# Fitting a nanobody to a deazaflavin-dependent oxidoreductase

The surface this nanobody covers is largely hydrophobic: a helix rich in phenylalanine, leucine and methionine, the loop that follows it, and parts of a nearby strand and a second helix. Arginines add positive charge. The target is a nitroreductase family deazaflavin-dependent oxidoreductase from a Chloroflexota bacterium.

Target sequence: MTNERSYRRPSRLRVHFFDPLARFMIGRGLAPGGNSQDGSGMRVLEVRGRKTGRWYQRPVVVGAVDGRRYIVSLWGESQWARNLRANAAAKLRVGSRIEPIEGHELKNEEEKAGVLLAICRKYPSVFRRYFKVDPKQVTLEQARELATRYPVFRIEIAAVDRVQGRGDADEAPTPMRDASRTSSPL

Starting nanobody: QVQLQESGGGLVQAGGSLRLSCAASGRTSGIVVMAWFRQTPGKEREFVAAIVMSDGSTLYADSVKGRLTISRGNAKNTVSLQMNVLKPDDTAVYYCAAVSLIGNILDPYWGQGTQVTVSS

Predicted complex (target, then binder):
């Protein structure tokens, strides 16, 4: 039985009902931080399924602290987090911009806690509802607790677009059984 | 902050039509998209349609294309959902949602919902 990792966090199955709206908005550049200079804000993460090899799309929040960018799995251990852990090559999309990236999970819990603390303080309105803490008064001890439950990935820009999004047969394929060209199953 | 008021629900025979409306009030600056979702008991809330308030461009779930039409109303921050050729499967509580760029797009403002019942 999974402990509650954050107040009001739906299961990963329930998050699915927001995906079409969020992807539509982000795809049109209607996203907080869509034109940010530090690369923070709402993005669509495109990640390969670890079992299927297909591309899946999920809305994510990118945080930028100390010259680096991160994404946090706000619902705890999610399918996109498992997929990104298995294959670091991914893409971030907002409007017409597509950014090839690599996502590398932070494994050191003290480093994760430091990043989570900084992200909570910098983006309080985004994280207040997910973490059951006051983001402006979050302590390092609370951040250490969050670090045990929420995967955090550091984002690095991929060297060339052919790294993962342009392989022979797997260039940005359309999901076969989805109801929408932008839907992403778990 | 933002209150959404839905109206227009009710009972209708299969093949019939209904028009739902939703008006946003309160701190409405920053609303960029308004949308309709629906939910039947025991199931997850499901996306129906969305509209960009500035230019009127739309998105529809595949299950409702050609039958349901979202449009902006004449009053500011108002949308409607014209529902035609209704099927029993369209029976649900319909929720209006409003998304603000000032806020978190993963946590839109919600109305209280309006019941639509389509009888055979």
């Amino acid at each position: 039985m999974t402990n509650e990792r954050s107040y009001r966090r739906p299961s990963r199955l329930r998050v699915h009902f927001f995906d079409p709206l969020a992807r539509f908005m982000i795809g049109r550049g209607l996203a907080p931080g869509g034109n940010s200079q530090d690369g923070s804000g709402m993005r669509v993460l495109e990640v390969r399924g670890r079992k299927t090899g297909r591309w899946y799309q999920r809305p994510v929040v990118v945080g930028a602290v100390d010259g680096r960018r991160y994404i946090v799995s706000l619902w705890g251990e999610s399918q996109w987090a498992r997929n990104l852990r298995a294959n670091a090559a991914a893409k971030l999309r907002v409007g017409s911009r597509i950014e090839p990236i690599e996502g590398h999970e932070l494994k050191n819990e003290e480093e994760k806690a430091g990043v989570l603390l900084a992200i909570c303080r910098k983006y309080p309105s985004v994280f207040r509802r997910y973490f059951k803490v006051d983001p402006k008064q979050v302590t390092l001890e609370q951040a250490r607790e969050l670090a045990t439950r929420y995967p955090v990935f550091r984002i690095e820009i991929a060297a060339v677009d052919r790294v993962q999004g342009r392989g022979d047969a797997d260039e940005a394929p359309t999901p076969m059984r989805d109801a929408s060209r932008t839907s992403s199953p778990l | 902050q933002v209150q959404l008021q839905e109206s227009g629900g009710g009972l209708v025979q299969a093949g019939g039509s209904l028009r739902l409306s939703c008006a946003a009030s309160g701190r409405t600056s920053g609303i960029v998209v308004m949308a309709w979702f629906r939910q039947t008991p025991g199931k997850e809330r499901e996306f129906v349609a969305a509209i960009v308030m500035s230019d009127g461009s739309t998105l529809y779930a595949d299950s409702v294309k050609g039958r349901l039409t979202i449009s902006r109303g004449n009053a500011k921050n108002t949308v409607s959902l014209q529902m035609n050729v209704l099927k029993p499967d369209d029976t649900a509580v319909y929720y209006c949602a409003a998304v603000s760029l000032i806020g978190n797009i993963l946590d839109p403002y919600w109305g209280q919902g309006t019941q639509v019942t389509v009888s055979s």

The structures are modeled, so read every effect on binding as a prediction rather than a measurement. Each mutant is compared with the parent, the best design up to that point. Residues are numbered sequentially along each chain, not by an antibody scheme, and all changes are in the binder.

## 1. A35L+V52P+L101G

A35 in CDR1 has no stable contact, V52 in CDR2 rests on target F24 and L30, and L101 in CDR3 meets target L30 and A31. For binding, is A35L+V52P+L101G an improvement or a regression?

Prediction: Neither; it performs on par, and the parent stays. The binder shifts and L35 reaches target F17, while P52 loses its partners and G101 only grazes target P32. Gains and losses, here and elsewhere, may cancel.

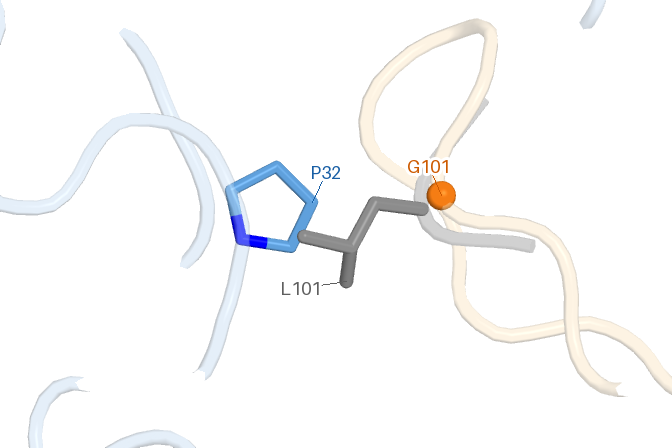
L101G near target P32, with the old binder overlaid on the new pose, the old side chain gray, the new residue orange and the target blue. Each close-up shows one of several predicted models, with close polar atoms joined by dashes; the text follows the consensus of the predictions, so the two can differ.

## 2. A35G

Binder A35 makes no lasting contact with the target. After A35G removes its methyl group, does the nanobody bind more or less avidly?

Prediction: Less avidly, it seems, so alanine stays. No reliable pose emerges to explain why, though glycine may loosen the nanobody's own structure.

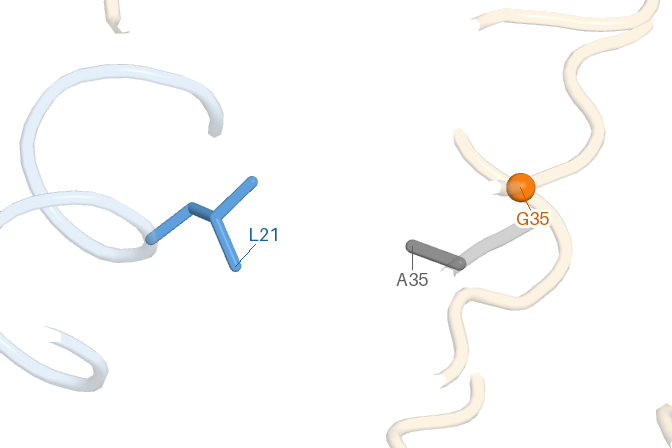
A35G, shown with target L21.

## 3. I105V

In CDR3, I105 lies against target P32 and M42. Would I105V, which trims one carbon, count as an affinity-maturing change?

Prediction: Yes, modeled affinity matures, and this mutant becomes the parent. V105 has no steady partner, but the binder resettles: V32 meets target L30, L106 meets target P32, and N104 hydrogen-bonds to the backbone of target G33. The smaller side chain may let its neighbors fit better.

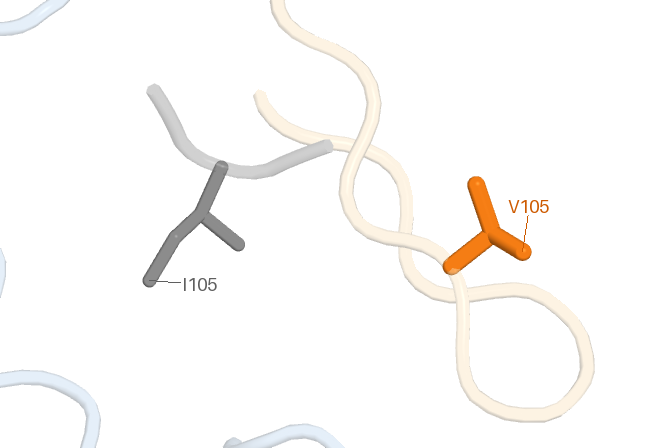
I105V, with the old binder overlaid on the new pose and no target residue near enough to draw.

## 4. V52P+D55E+L106P

Binder V52 touches target F24 and L30, D55 forms a salt bridge with target R28, and L106 sits on target P32 and M42. Does V52P+D55E+L106P make a better binder?

Prediction: No, a far worse one, and it is dropped. Its placement on the target is uncertain. Prolines could distort CDR2 and CDR3, and the longer glutamate could misplace the charge, but no single change can be blamed.

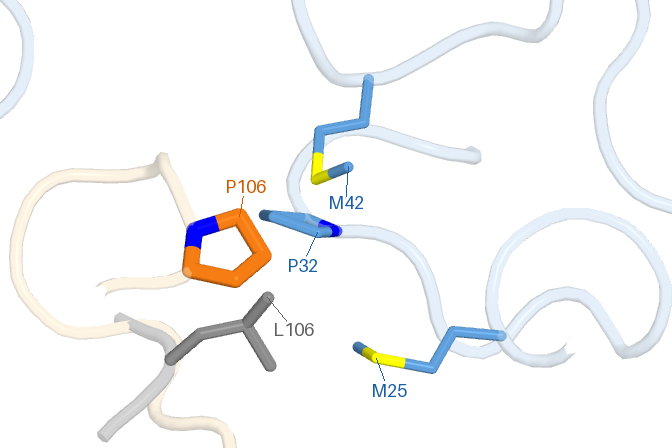
L106P with target M25, P32 and M42.

## 5. S57N+L106R

S57 in CDR2 hydrogen-bonds to target R28, while L106 in CDR3 covers target P32 and M42. True or false: S57N+L106R changes binding very little.

Prediction: False; computed binding deteriorates sharply, and the parent stands. There is no trustworthy pose to inspect. Placing a charged arginine against a hydrophobic patch is a plausible cost, although S57N may contribute.

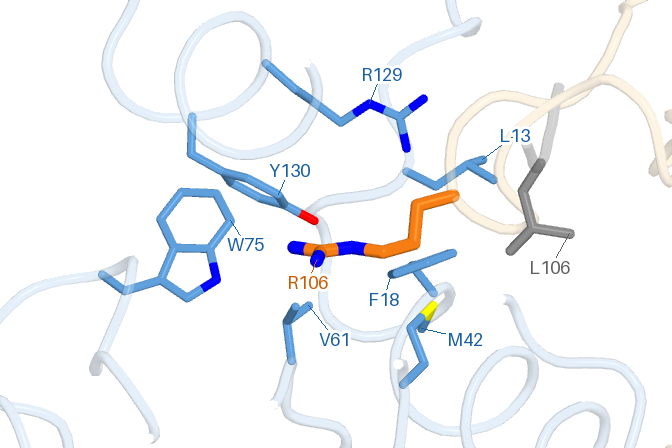
L106R overlaid on the parent's pose, with target residues including F18, M42, V61 and R129.

## 6. V99I+L106F

Within CDR3, V99 contacts target M25, and L106 contacts target P32 and M42. Is enlarging both, as V99I+L106F, an improvement or a regression for binding?

Prediction: An improvement, and both changes carry forward. In a shifted pose, I99 adds target L21, and F106 adds target A22, M25, I26 and A31. Binder V105 now meets target M42 and V126, and binder P108 meets target F18. Fuller hydrophobic packing probably helps, with the credit belonging to the pair.

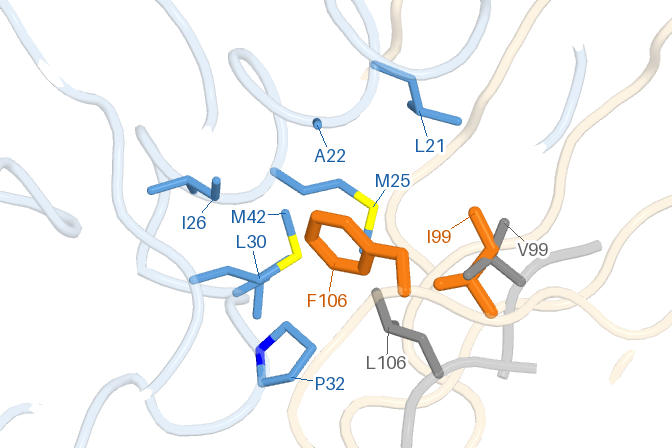
V99I+L106F among target L21, A22, M25, I26, L30, P32 and M42.

## 7. V32I

V32 in CDR1 only brushes target M25. With V32I, does the binder hold the target more or less avidly?

Prediction: Less avidly, it seems, and valine is kept. I32 does settle against target M25 and L30, so the contacts do not explain the loss.

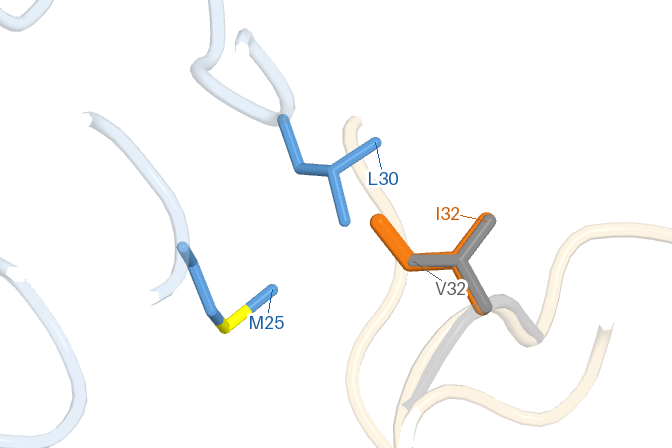
V32I near target M25 and L30, with the old binder overlaid on the new pose.

## 8. V33I+S57H+L101R

Binder V33 rests on target M25, S57 hydrogen-bonds to target R28, and L101 lies along target L30, A31 and P32. Would V33I+S57H+L101R mature affinity?

Prediction: No, expected affinity erodes severely, and the parent remains. I33 adds target F24 and L30, but H57 touches target R28 without the hydrogen bond, and R101 merely skims the loop. Binder F106 also loses target I26, A31 and P32. Disturbed CDR3 packing may outweigh the additions.

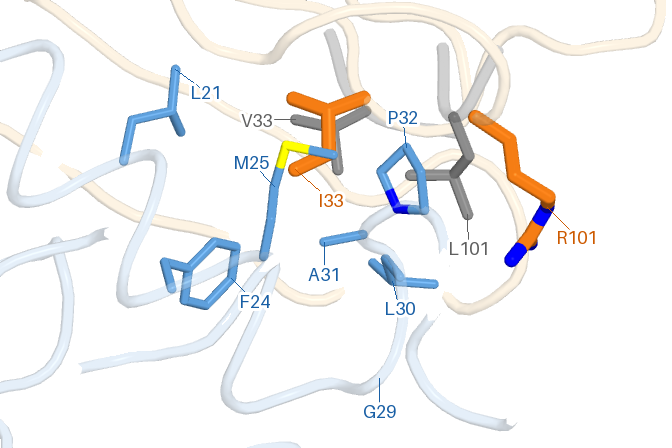
V33I and L101R with target residues including F24, M25, L30 and P32.

## 9. N104D

N104 in CDR3 leans on target Y123. Does N104D, which adds a negative charge at similar size, make a better binder?

Prediction: No, it is about the same, and the change is not kept. D104 retains target Y123 and gains a hydrogen bond to target S125. The cost of stripping water from the carboxylate may offset that bond.

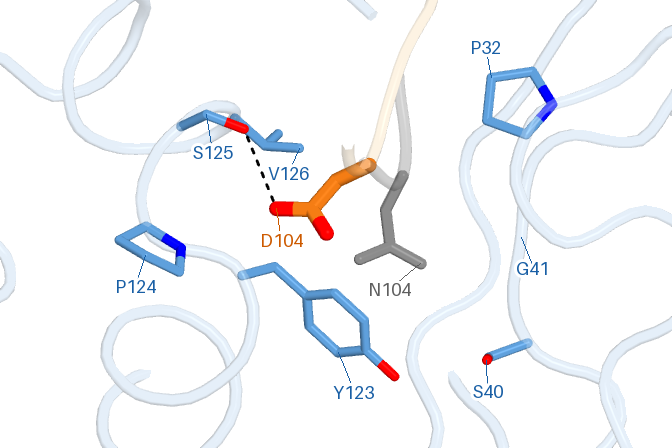
N104D with target residues including Y123, P124, S125 and V126.

## 10. D55N+L101M+G103A

Binder D55 pairs with target R28, L101 covers target L30, A31 and P32, and G103 in CDR3 grazes target P32 and G33. True or false: D55N+L101M+G103A leaves binding much as it is.

Prediction: False; modeled binding deteriorates greatly, so the mutant is set aside. The pose moves, and N55 only brushes target L30. M101 meets target M25, P32 and M42, while A103 lightly touches target S125. Losing the salt bridge is a likely cost, though the CDR3 changes may share the blame.

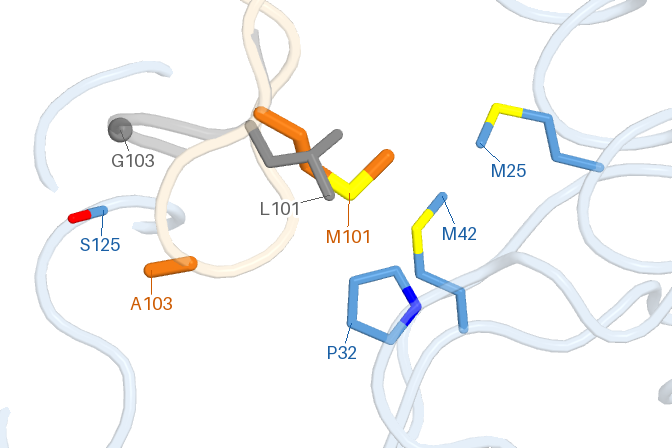
L101M and G103A with target M25, P32, M42 and S125, the old binder overlaid on the new pose.

## 11. P108H

Near the end of CDR3, P108 sits against target F18. In binding terms, is P108H an improvement or a regression?

Prediction: A regression, so proline stays. H108 keeps target F18 and reaches target Y7, but the binder shifts: V105 leaves target M42, and F106 leaves target A22 and I26. Proline's rigidity may help hold those neighbors in place.

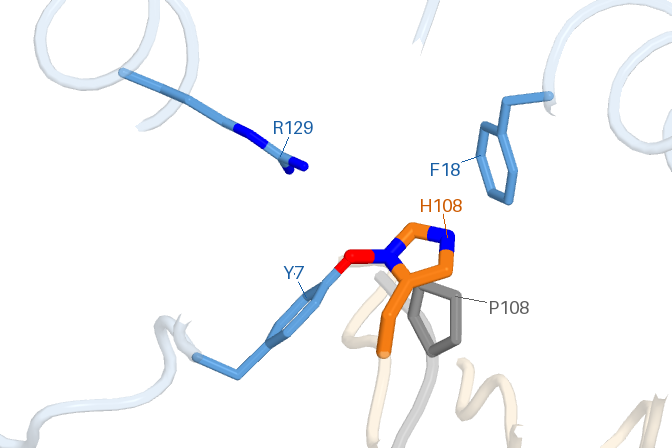
P108H with target Y7, F18 and R129.

## 12. N104H

The parent's N104 touches target Y123. After N104H puts a ring there, is binding more or less avid?

Prediction: Apparently neither; computed binding looks unchanged, and the parent stays. H104 touches the same tyrosine, suggesting that this site accepts various polar side chains.

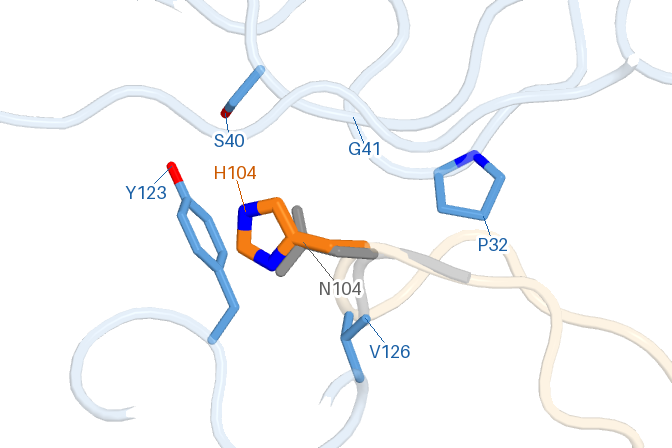
N104H with target P32, S40, G41, Y123 and V126.

## 13. F106I

Binder F106 nestles among target A22, M25, I26, A31, P32 and M42. Does F106I make the nanobody a better binder?

Prediction: No, it is much the same, and phenylalanine is retained. I106 gives up target I26 and A31, picks up target F18 and keeps the rest. Hydrophobic bulk seems to matter more here than an aromatic ring.

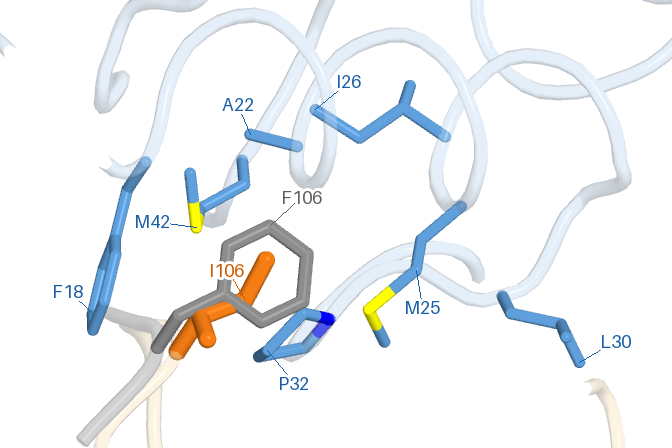
F106I among target F18, A22, M25, I26, L30, P32 and M42.

## 14. S57D+L59S+N104D

In CDR2, S57 hydrogen-bonds to target R28 and L59 lies on target L21 and F24. In CDR3, N104 meets target Y123. Would S57D+L59S+N104D be considered affinity-maturing?

Prediction: Yes, predicted affinity matures, and the mutant becomes the parent. D57 forms a salt bridge with target R28 and touches target F24, which S59 also contacts. D104 hydrogen-bonds to the backbone and side chain of target S125. Since N104D alone makes little difference, the gain probably involves the CDR2 changes, perhaps through the added charge pairing.

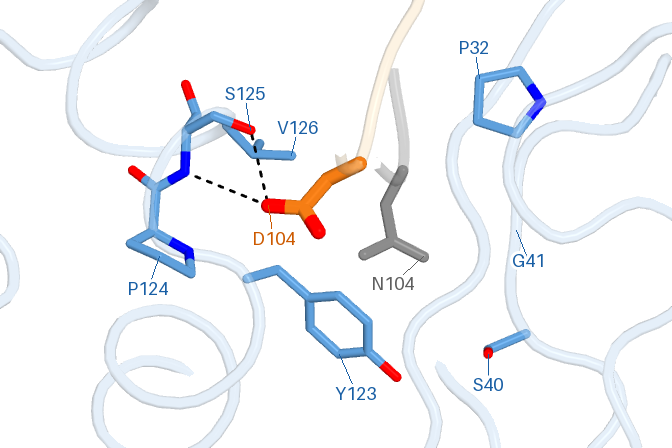
N104D beside target residues including Y123, S125 and V126.

## 15. D55Q+D104N+V105E

Binder D55 forms a salt bridge with target R28, D104 touches target Y123 and hydrogen-bonds to target S125, and V105 rests on target M42 and V61. True or false: D55Q+D104N+V105E hardly alters binding.

Prediction: False; expected binding deteriorates steeply, and none of these changes is kept. Q55 offers target R28 only a hydrogen bond, N104 moves to target V126, and E105 makes only glancing contacts. A lost salt bridge and a charge on a nonpolar patch could both contribute.

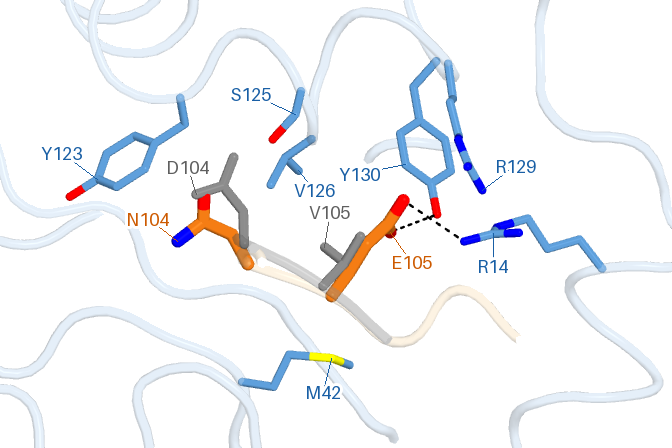
D104N and V105E with target residues including M42, Y123, S125, V126 and R129.

## The resulting design

Mutant 14 is the best overall, carrying S57D+L59S+V99I+N104D+I105V+L106F. It is predicted to bind far better than the starting nanobody, and its interface is modeled with confidence.

Final sequence: QVQLQESGGGLVQAGGSLRLSCAASGRTSGIVVMAWFRQTPGKEREFVAAIVMSDGDTSYADSVKGRLTISRGNAKNTVSLQMNVLKPDDTAVYYCAAISLIGDVFDPYWGQGTQVTVSS

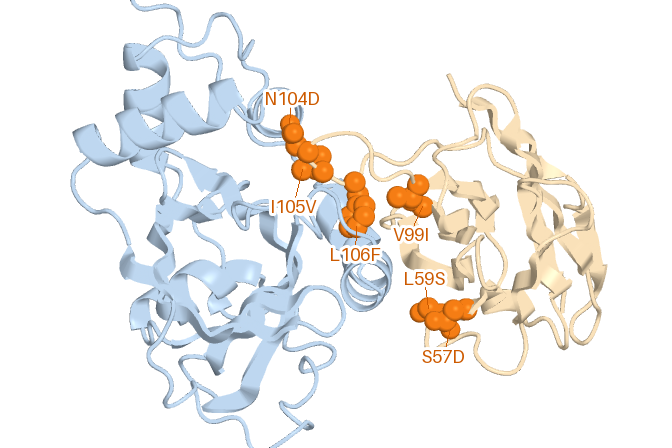
The whole final complex, with the target pale blue, the binder pale orange and side chains that differ from the start as orange spheres.

## What does this target want from a binder?

The predictions favor a hydrophobic center with acidic partners around it. Binder position 106 suits a bulky nonpolar side chain, phenylalanine or isoleucine, against target A22, M25, P32 and M42. Nearby, binder I99 covers target F18, L21 and M25, and the compact V105 meets target M42 and V61. Framework residues F37, F47 and W110 extend the packing along the target helix, from F17 to L21.

Around that center, the models favor aspartates at binder positions 55 and 57 facing target R28, while binder D107 pairs with target R129. Binder position 104 is permissive, accepting asparagine, aspartate or histidine.

The predictions argue against V32I, A35G and P108H individually. They also suggest avoiding replacement of binder D55, charges at 101, 105 or 106, and proline at 106, although that evidence comes only from combined changes. An extra contact alone does not ensure better predicted binding, especially when it comes at the expense of packing around binder position 106.